# Side-chain replacements in a minibinder against a DDE domain-containing protein

The target is a DDE domain-containing protein from Pseudomonadota, possibly one domain of a longer chain, and the binder has 66 residues.

Target: MGYSWRVDETYVKVKGEWTYLYRALDKKGHTIDFYLSATRNTQAAKRFLGKALKSMKPWAHPSAINTDKAPAYRSAIAELKAEGKSLLDIVHRQVKYLNNIIEADHGKLKRLINPVRGFKSMKTAYATIKGFELMRMVKKGQLDIWKLRQGLTGEIWLIERQFGIYRT

Starting binder: SESELLDRLFDGFAPFMVKLAANGDHEEIGSVTTELVDALARHGNDPKAVAQAFDDIFSRYQRRRR

The two are predicted to dock like this:
């Protein structure tokens, strides 16, 4: 039995417009990854899932990805499999109600975001949400998340190149 | 206790980040977040050390604000 991800998106206001925050949690509610996109379509879902999968060590790769019934996730997973960027045996489960874990977690994250009253830029939004997610991961007990991830410590969280690169 | 320290840090961290975000200070937000990632990477096997490192980081950034 392998890891199982819950994947969904929520929305965040940036420069007066709704943008989309894609998120993945494991079944314990521990944060796997997130991605802020101006669009909500197959390409955005594919970029997020591709990023999240690439960031995991081979033994931490999920055996199941759970989403709602939106066609974008089915198409994105199929494209990743065809390109060799996802294991062919990943089971994609689509459910009417995805799960209470990720919906409740969106609410907790939004409670931190809402006082900002809308971000002034995508850069500010991404940097702030990254900080909130990091602190929430620590509070959830995810202190050694690097055991599951590839690459240099911290580099995955800095891949957007907004903050520089630190070596451990 | 680490749980109490983390709760106090979170209570101070969230409003601090909100103020920076409202001002559009994404470079300072990025610097804070990068230091937190680095501290977690260094001390991730020791919850007390992580909490203390986070506290030190926040104290420095809060003192820089007028």

The site is a largely helical, hydrophobic surface bordered by lysines. The binder's first helix lays Phe10, Phe13, Met17, Val18 and Ala21 across target residues that include Leu112, Val116, Phe132 and Met135. Its second helix runs from the target's Lys123 past Leu134 to Ile145, and its third adds Phe54 against Met135. Throughout, residues numbered above 100 belong to the target and the rest to the binder.

All structures and effects described here are model predictions, untested by experiment. Each variant is made from, and compared with, the running best, initially the starting binder.

## 1. A21L/V50L

This pair of replacements is predicted to be severely damaging. Ala21 originally nestles against the target's Val116, Phe119 and Thr128, while Val50 makes no lasting contact. With both leucines, the binder cannot be placed reliably. Crowding at position 21 is a plausible cause, although V50L may contribute.

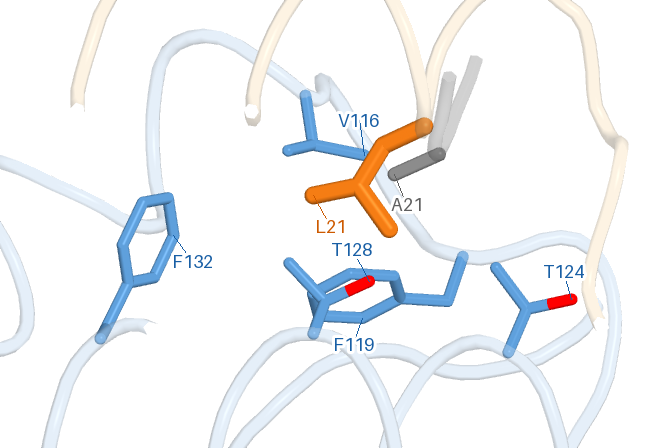
A21L laid onto the earlier pose near Val116, Phe119 and Thr128, with the old side chain gray, the new one orange and target residues blue. Dashes in these pictures mark polar contacts in a single prediction; the discussion ignores those that don't recur across predictions.

## 2. A21I/T33L

The A21I/T33L variant is far inferior by the score, and its position on the target is uncertain. Isoleucine brings branched bulk to the space occupied by alanine's methyl group. Leucine also enlarges Thr33, which only grazes the target's Ala127, Lys130, Gly131 and Leu134. Either could obstruct a close approach.

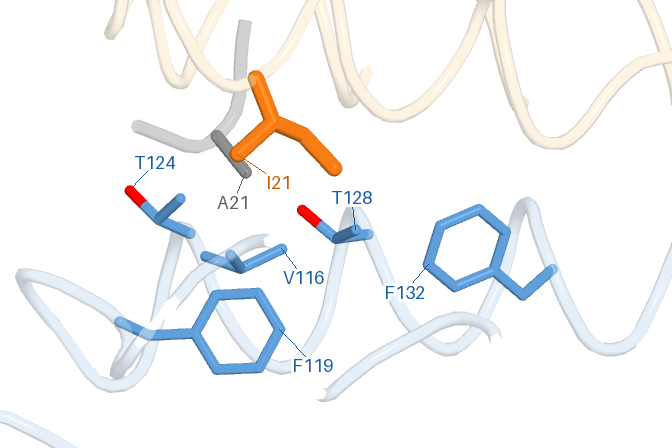
A21I superimposed on the earlier pose, beside target Val116, Phe119 and Thr128.

## 3. V18G

With V18G, predicted binding is greatly reduced. Val18 rests on the target's Pro115 and Val116, whereas glycine merely brushes Val116. The binder's Phe13 also loses Gly131 and Phe132. Removing the side chain probably costs both hydrophobic burial and helix stability, since glycine favors a flexible backbone.

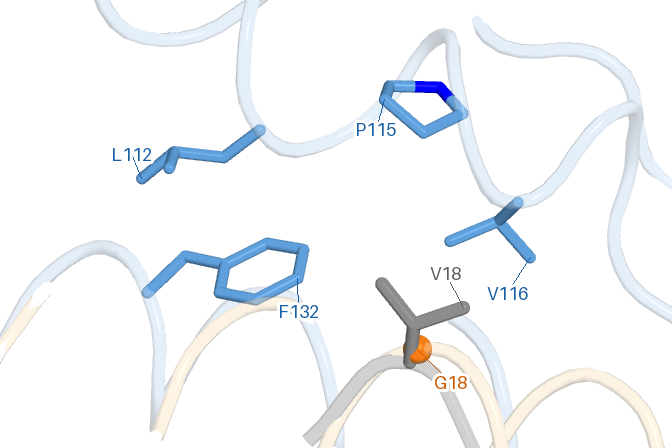
V18G with target Leu112, Pro115, Val116 and Phe132.

## 4. A22S/H26R

This variant is predicted to bind much more weakly. Position 22 goes from lightly touching the target's Lys120 to making a backbone hydrogen bond with it. Arg26 keeps histidine's contacts with Lys123 and Thr124 but brings a positive charge close to that lysine. Repulsion may outweigh the new bond, though neither replacement is isolated.

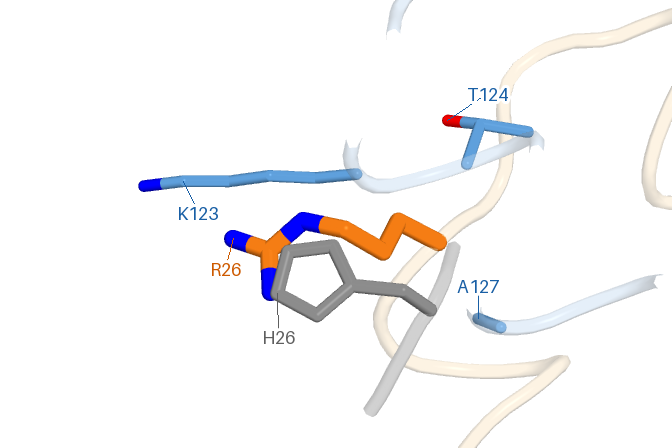
H26R beside target Lys123, Thr124 and Ala127.

## 5. H26V

H26V is predicted to be tolerated, with essentially no change. Valine lies against the target's Lys123 and Thr124 just as histidine does, suggesting that a small, neutral side chain suffices here. With nothing gained, the starting binder remains the running best.

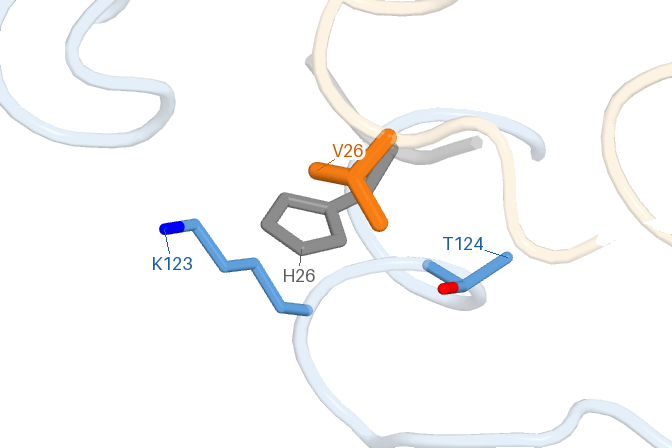
H26V next to target Lys123 and Thr124.

## 6. V37I/H43Y

The V37I/H43Y variant is predicted to bind better. Isoleucine retains valine's contact with the target's Leu134 and, with one more carbon, reaches Ile165. Tyr43 skims Arg149, where histidine had no persistent contact. Extra hydrophobic packing is a reasonable explanation, but the credit cannot be divided. Both replacements are carried forward in the new running best.

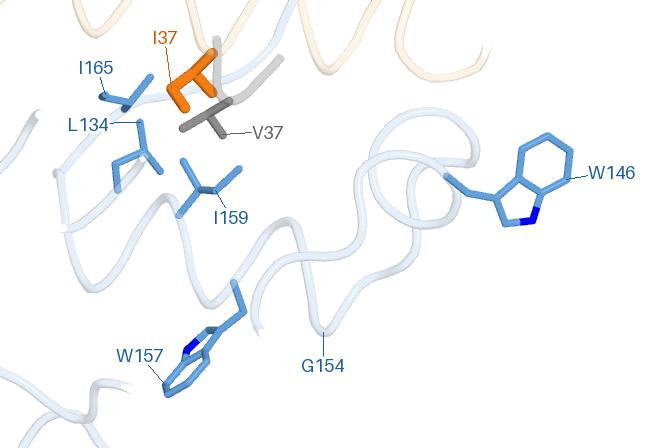
V37I among target residues including Leu134, Ile159 and Ile165.

## 7. F10Y/A41E

Predicted binding is about unchanged by F10Y/A41E. Phe10 contacts the target's Leu112, Met135, Arg136 and Lys139, of which Tyr10 keeps only Lys139. Position 41 trades Leu148 and Arg167 for Leu152.

The binder also moves: Ile29 gains Thr128, and Thr33 meets Lys130 and hydrogen-bonds to the backbone of Ala127. Meanwhile, Gly24 loses its backbone hydrogen bond to Thr124, and Leu40 leaves Ile145. Gains and losses may cancel, and the variant is not adopted.

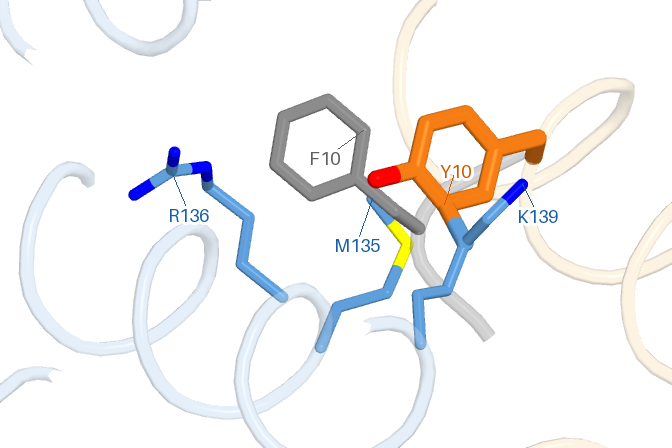
F10Y near target Met135, Arg136 and Lys139, with the old binder laid onto the new pose.

## 8. F10Y/H26W

This combination is predicted to bind far worse. Tyr10 keeps all four of phenylalanine's target partners, and Trp26 adds Thr124 to histidine's contact with Lys123. These contacts do not explain the decline. A poorly accommodated hydroxyl or an oversized indole ring could be responsible.

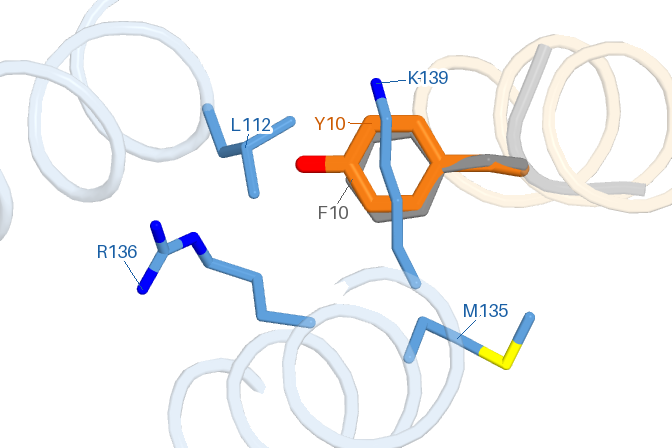
F10Y with target Leu112, Met135, Arg136 and Lys139.

## 9. A14L/H26W

By the score, A14L/H26W is greatly inferior. In the running best, Ala14 sits at the edge of contact with the target's Leu112 and Phe132, and His26 leans on Lys123. Enlarging both leaves no dependable model of the complex. Excess bulk is suspected, but this pair cannot show where.

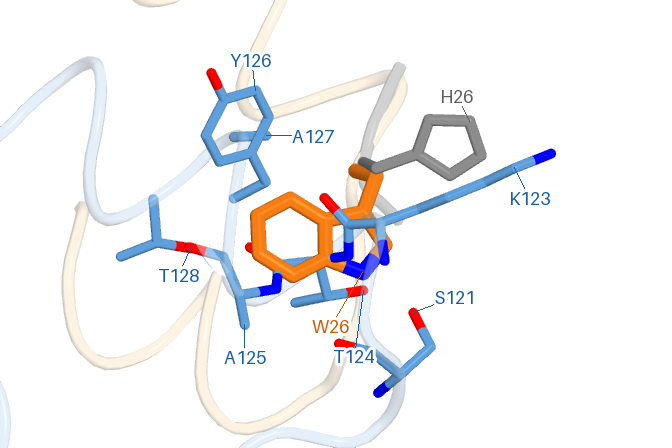
H26W overlaid on the earlier pose, near target Lys123, Thr124 and Ala127.

## 10. A14V/I37L

These replacements are predicted to be tolerated, scoring about level with the running best, which stays. Val14 firms up alanine's slight contact with the target's Leu112, and Leu37 preserves isoleucine's contacts with Leu134 and Ile165. Elsewhere, Glu2 hydrogen-bonds to Trp146, Thr33 meets Gly131, and Leu40 reaches Val138. Additional contacts evidently need not improve a prediction.

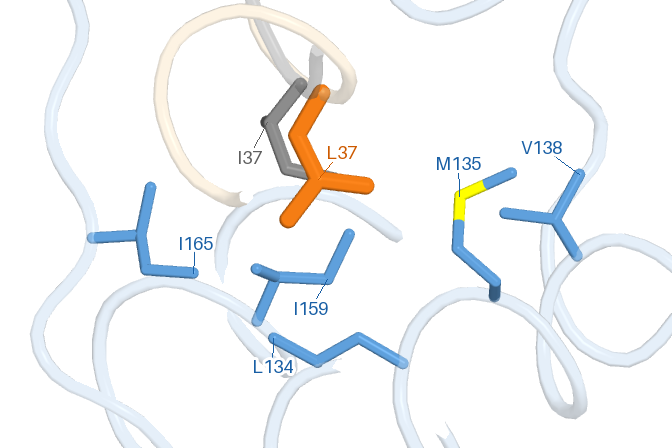
I37L beside target Leu134, Ile159 and Ile165.

## 11. I29P/T33D

I29P/T33D is predicted to be highly damaging. Ile29 and Thr33 previously lie against the target's Ala127 and Ile165, respectively, but the variant has no well-defined placement. Proline lacks the amide hydrogen used in helical bonding, and aspartate puts a charge beside a hydrophobic surface. Either could unsettle the second helix.

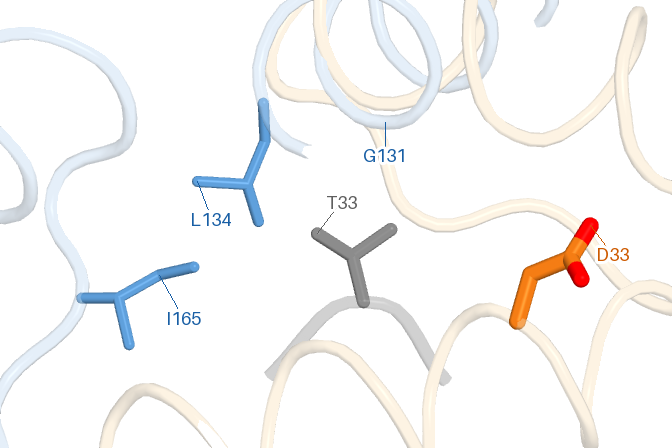
T33D laid onto the earlier pose, near target Gly131, Leu134 and Ile165.

## 12. A14L

On its own, A14L is predicted to bind much more weakly. Leucine presses against the target's Leu112 and Phe132, which alanine scarcely reaches, while Ala41 loses Arg167. Since valine is tolerated in variant 10, the space may admit only modest enlargement. This replacement could also explain much of the decline in variant 9.

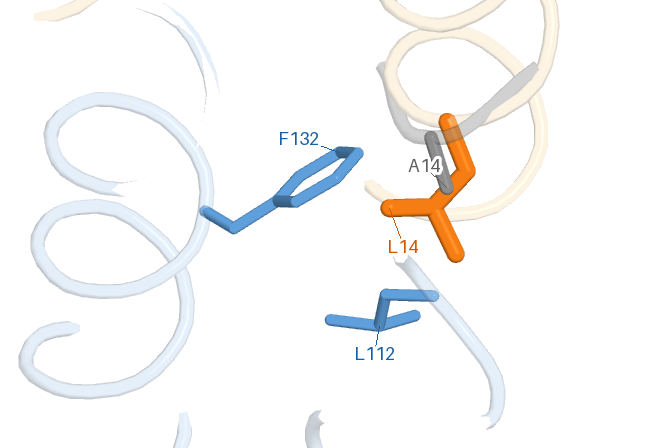
A14L with target Leu112 and Phe132.

## 13. G24K/L40V

Predicted binding is sharply reduced with G24K/L40V. The loop residue Gly24 makes a backbone hydrogen bond to the target's Thr124, whereas Lys24 lies against Lys120. Position 40 exchanges Ile145 for Leu134 and Trp146.

As the binder shifts, Thr33 gains Lys130 and a hydrogen bond to the Ala127 backbone, and Pro47 meets Leu143. However, Phe13 loses Gly131, and Ala41 loses Leu148 and Arg167. A stiffer loop, neighboring positive charges or the shorter side chain at 40 might each be costly.

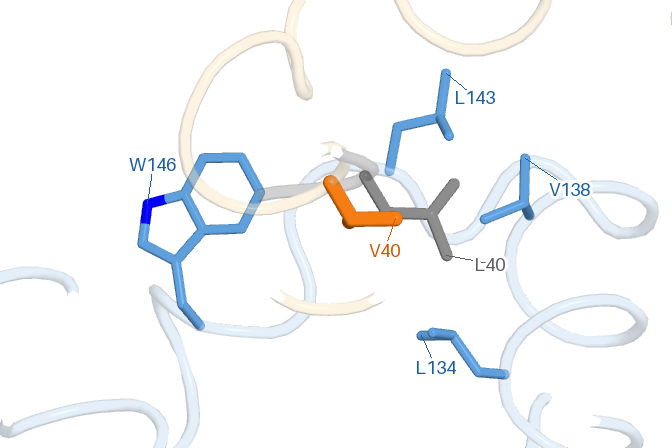
L40V near target Leu134, Val138, Leu143 and Trp146, with the old binder laid onto the new pose.

## 14. F10Y

F10Y alone is predicted to bind worse. The ring still contacts the target's Leu112, Met135, Arg136 and Lys139, although Leu40 loses Ile145. Tyrosine's hydroxyl gains no evident hydrogen bond across the interface, so it may be costly to bury. The steeper decline in variant 8 suggests that Trp26 adds a penalty of its own.

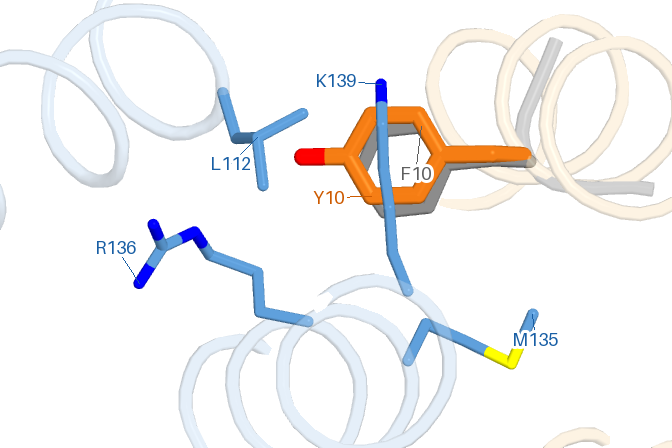
F10Y surrounded by target Leu112, Met135, Arg136 and Lys139.

## 15. F10V

The F10V variant is predicted to bind far more weakly. Valine retains the target's Met135 and Lys139 but gives up Leu112 and Arg136. The binder repositions, with Leu40 moving from Ile145 to Trp146 and Ala41 losing Leu148 and Arg167. Taken with the tyrosine result, this suggests that position 10 needs a side chain both large and nonpolar.

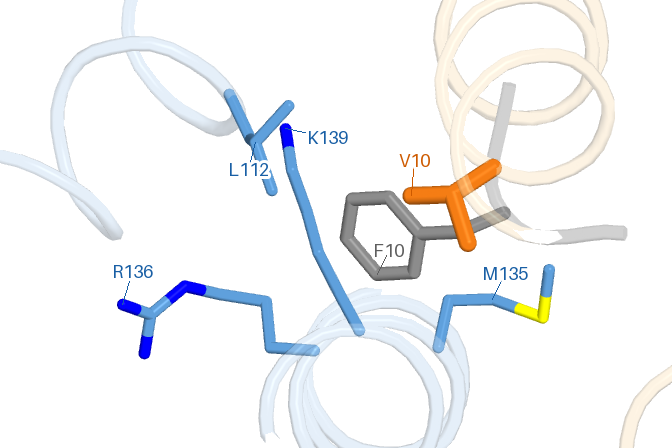
F10V shown with target Leu112, Met135, Arg136 and Lys139.

## 16. L5Y/A21V

This pair is markedly inferior by the score, and the binding geometry becomes unreliable. Leu5 has no regular target partner, whereas Ala21 fits against Val116, Phe119 and Thr128. Even valine may be too large there. All three enlargements of Ala21 fare alike, although each comes with a second replacement.

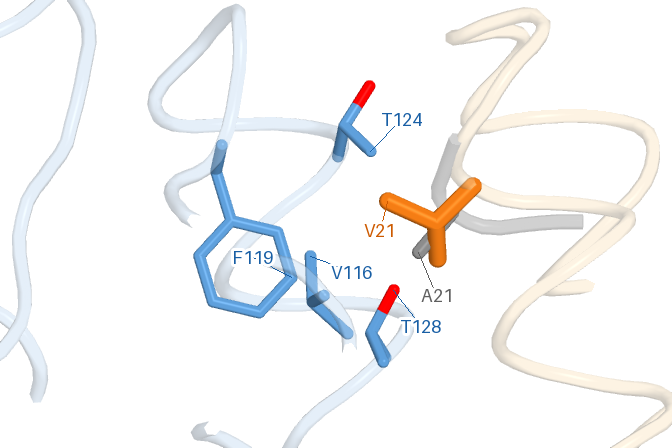
A21V beside target Val116, Phe119 and Thr128.

## 17. A41E

A41E is predicted to be advantageous and becomes the running best. Alanine contacts the target's Leu148 and Arg167, while glutamate lies against Trp146 and Leu152. No salt bridge is evident for it, so the benefit may come from packing by its methylene groups.

The binder shifts, bringing Ile29 to Thr128 and Thr33 to Lys130, with a hydrogen bond from Thr33 to the Ala127 backbone. The Gly24–Thr124 bond and Leu40–Ile145 contact are lost. Thr33 makes the same gains in variant 13, so they do not guarantee improvement. In variant 7, the cost of F10Y apparently masks the benefit of A41E.

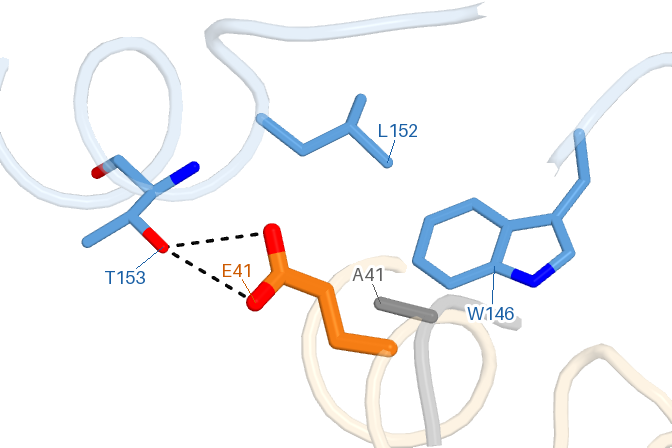
A41E near target Trp146, Leu152 and Thr153, with the old binder laid onto the new pose.

## What the target wants from a binder

The best design overall carries V37I/A41E/H43Y. It is predicted to bind far better than the starting binder, with a confidently modelled interface.

Final binder: SESELLDRLFDGFAPFMVKLAANGDHEEIGSVTTELIDALERYGNDPKAVAQAFDDIFSRYQRRRR

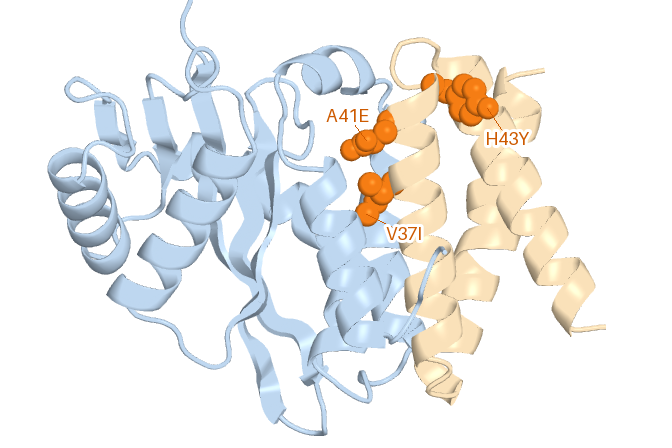
The final complex, with the target pale blue, the binder pale orange and side chains that differ from the start as orange spheres.

On the first helix, the predictions favor phenylalanine at 10, against the target's Leu112, Met135, Arg136 and Lys139, and valine at 18, over Pro115 and Val116. Positions 14 and 21 appear to need small side chains: alanine or valine at 14, and alanine at 21. Phe13 and Met17, never varied, cover Met135 and Phe132.

On the second helix, they favor a branched hydrophobic residue at 37, where isoleucine finally contacts Lys130, Leu134, Leu152 and Ile156, and glutamate at 41, against Trp146 and Leu152. Ile29 and Thr33 engage Ala127, while Leu36 and Leu40 cover Leu134. On the third, Pro47, Val50 and Phe54 extend the nonpolar surface across Leu143, Val138 and Met135. Tyr43 is retained, but its own contribution is unknown.

The predictions argue most directly against tyrosine or valine at 10, leucine at 14 and glycine at 18. Paired replacements also caution against bulk at 21, arginine or tryptophan at 26, proline at 29 with aspartate at 33, and lysine at 24 with valine at 40. Overall, they favor hydrophobic side chains matched to the available space, on intact helices, with positive charge kept away from the target's lysines.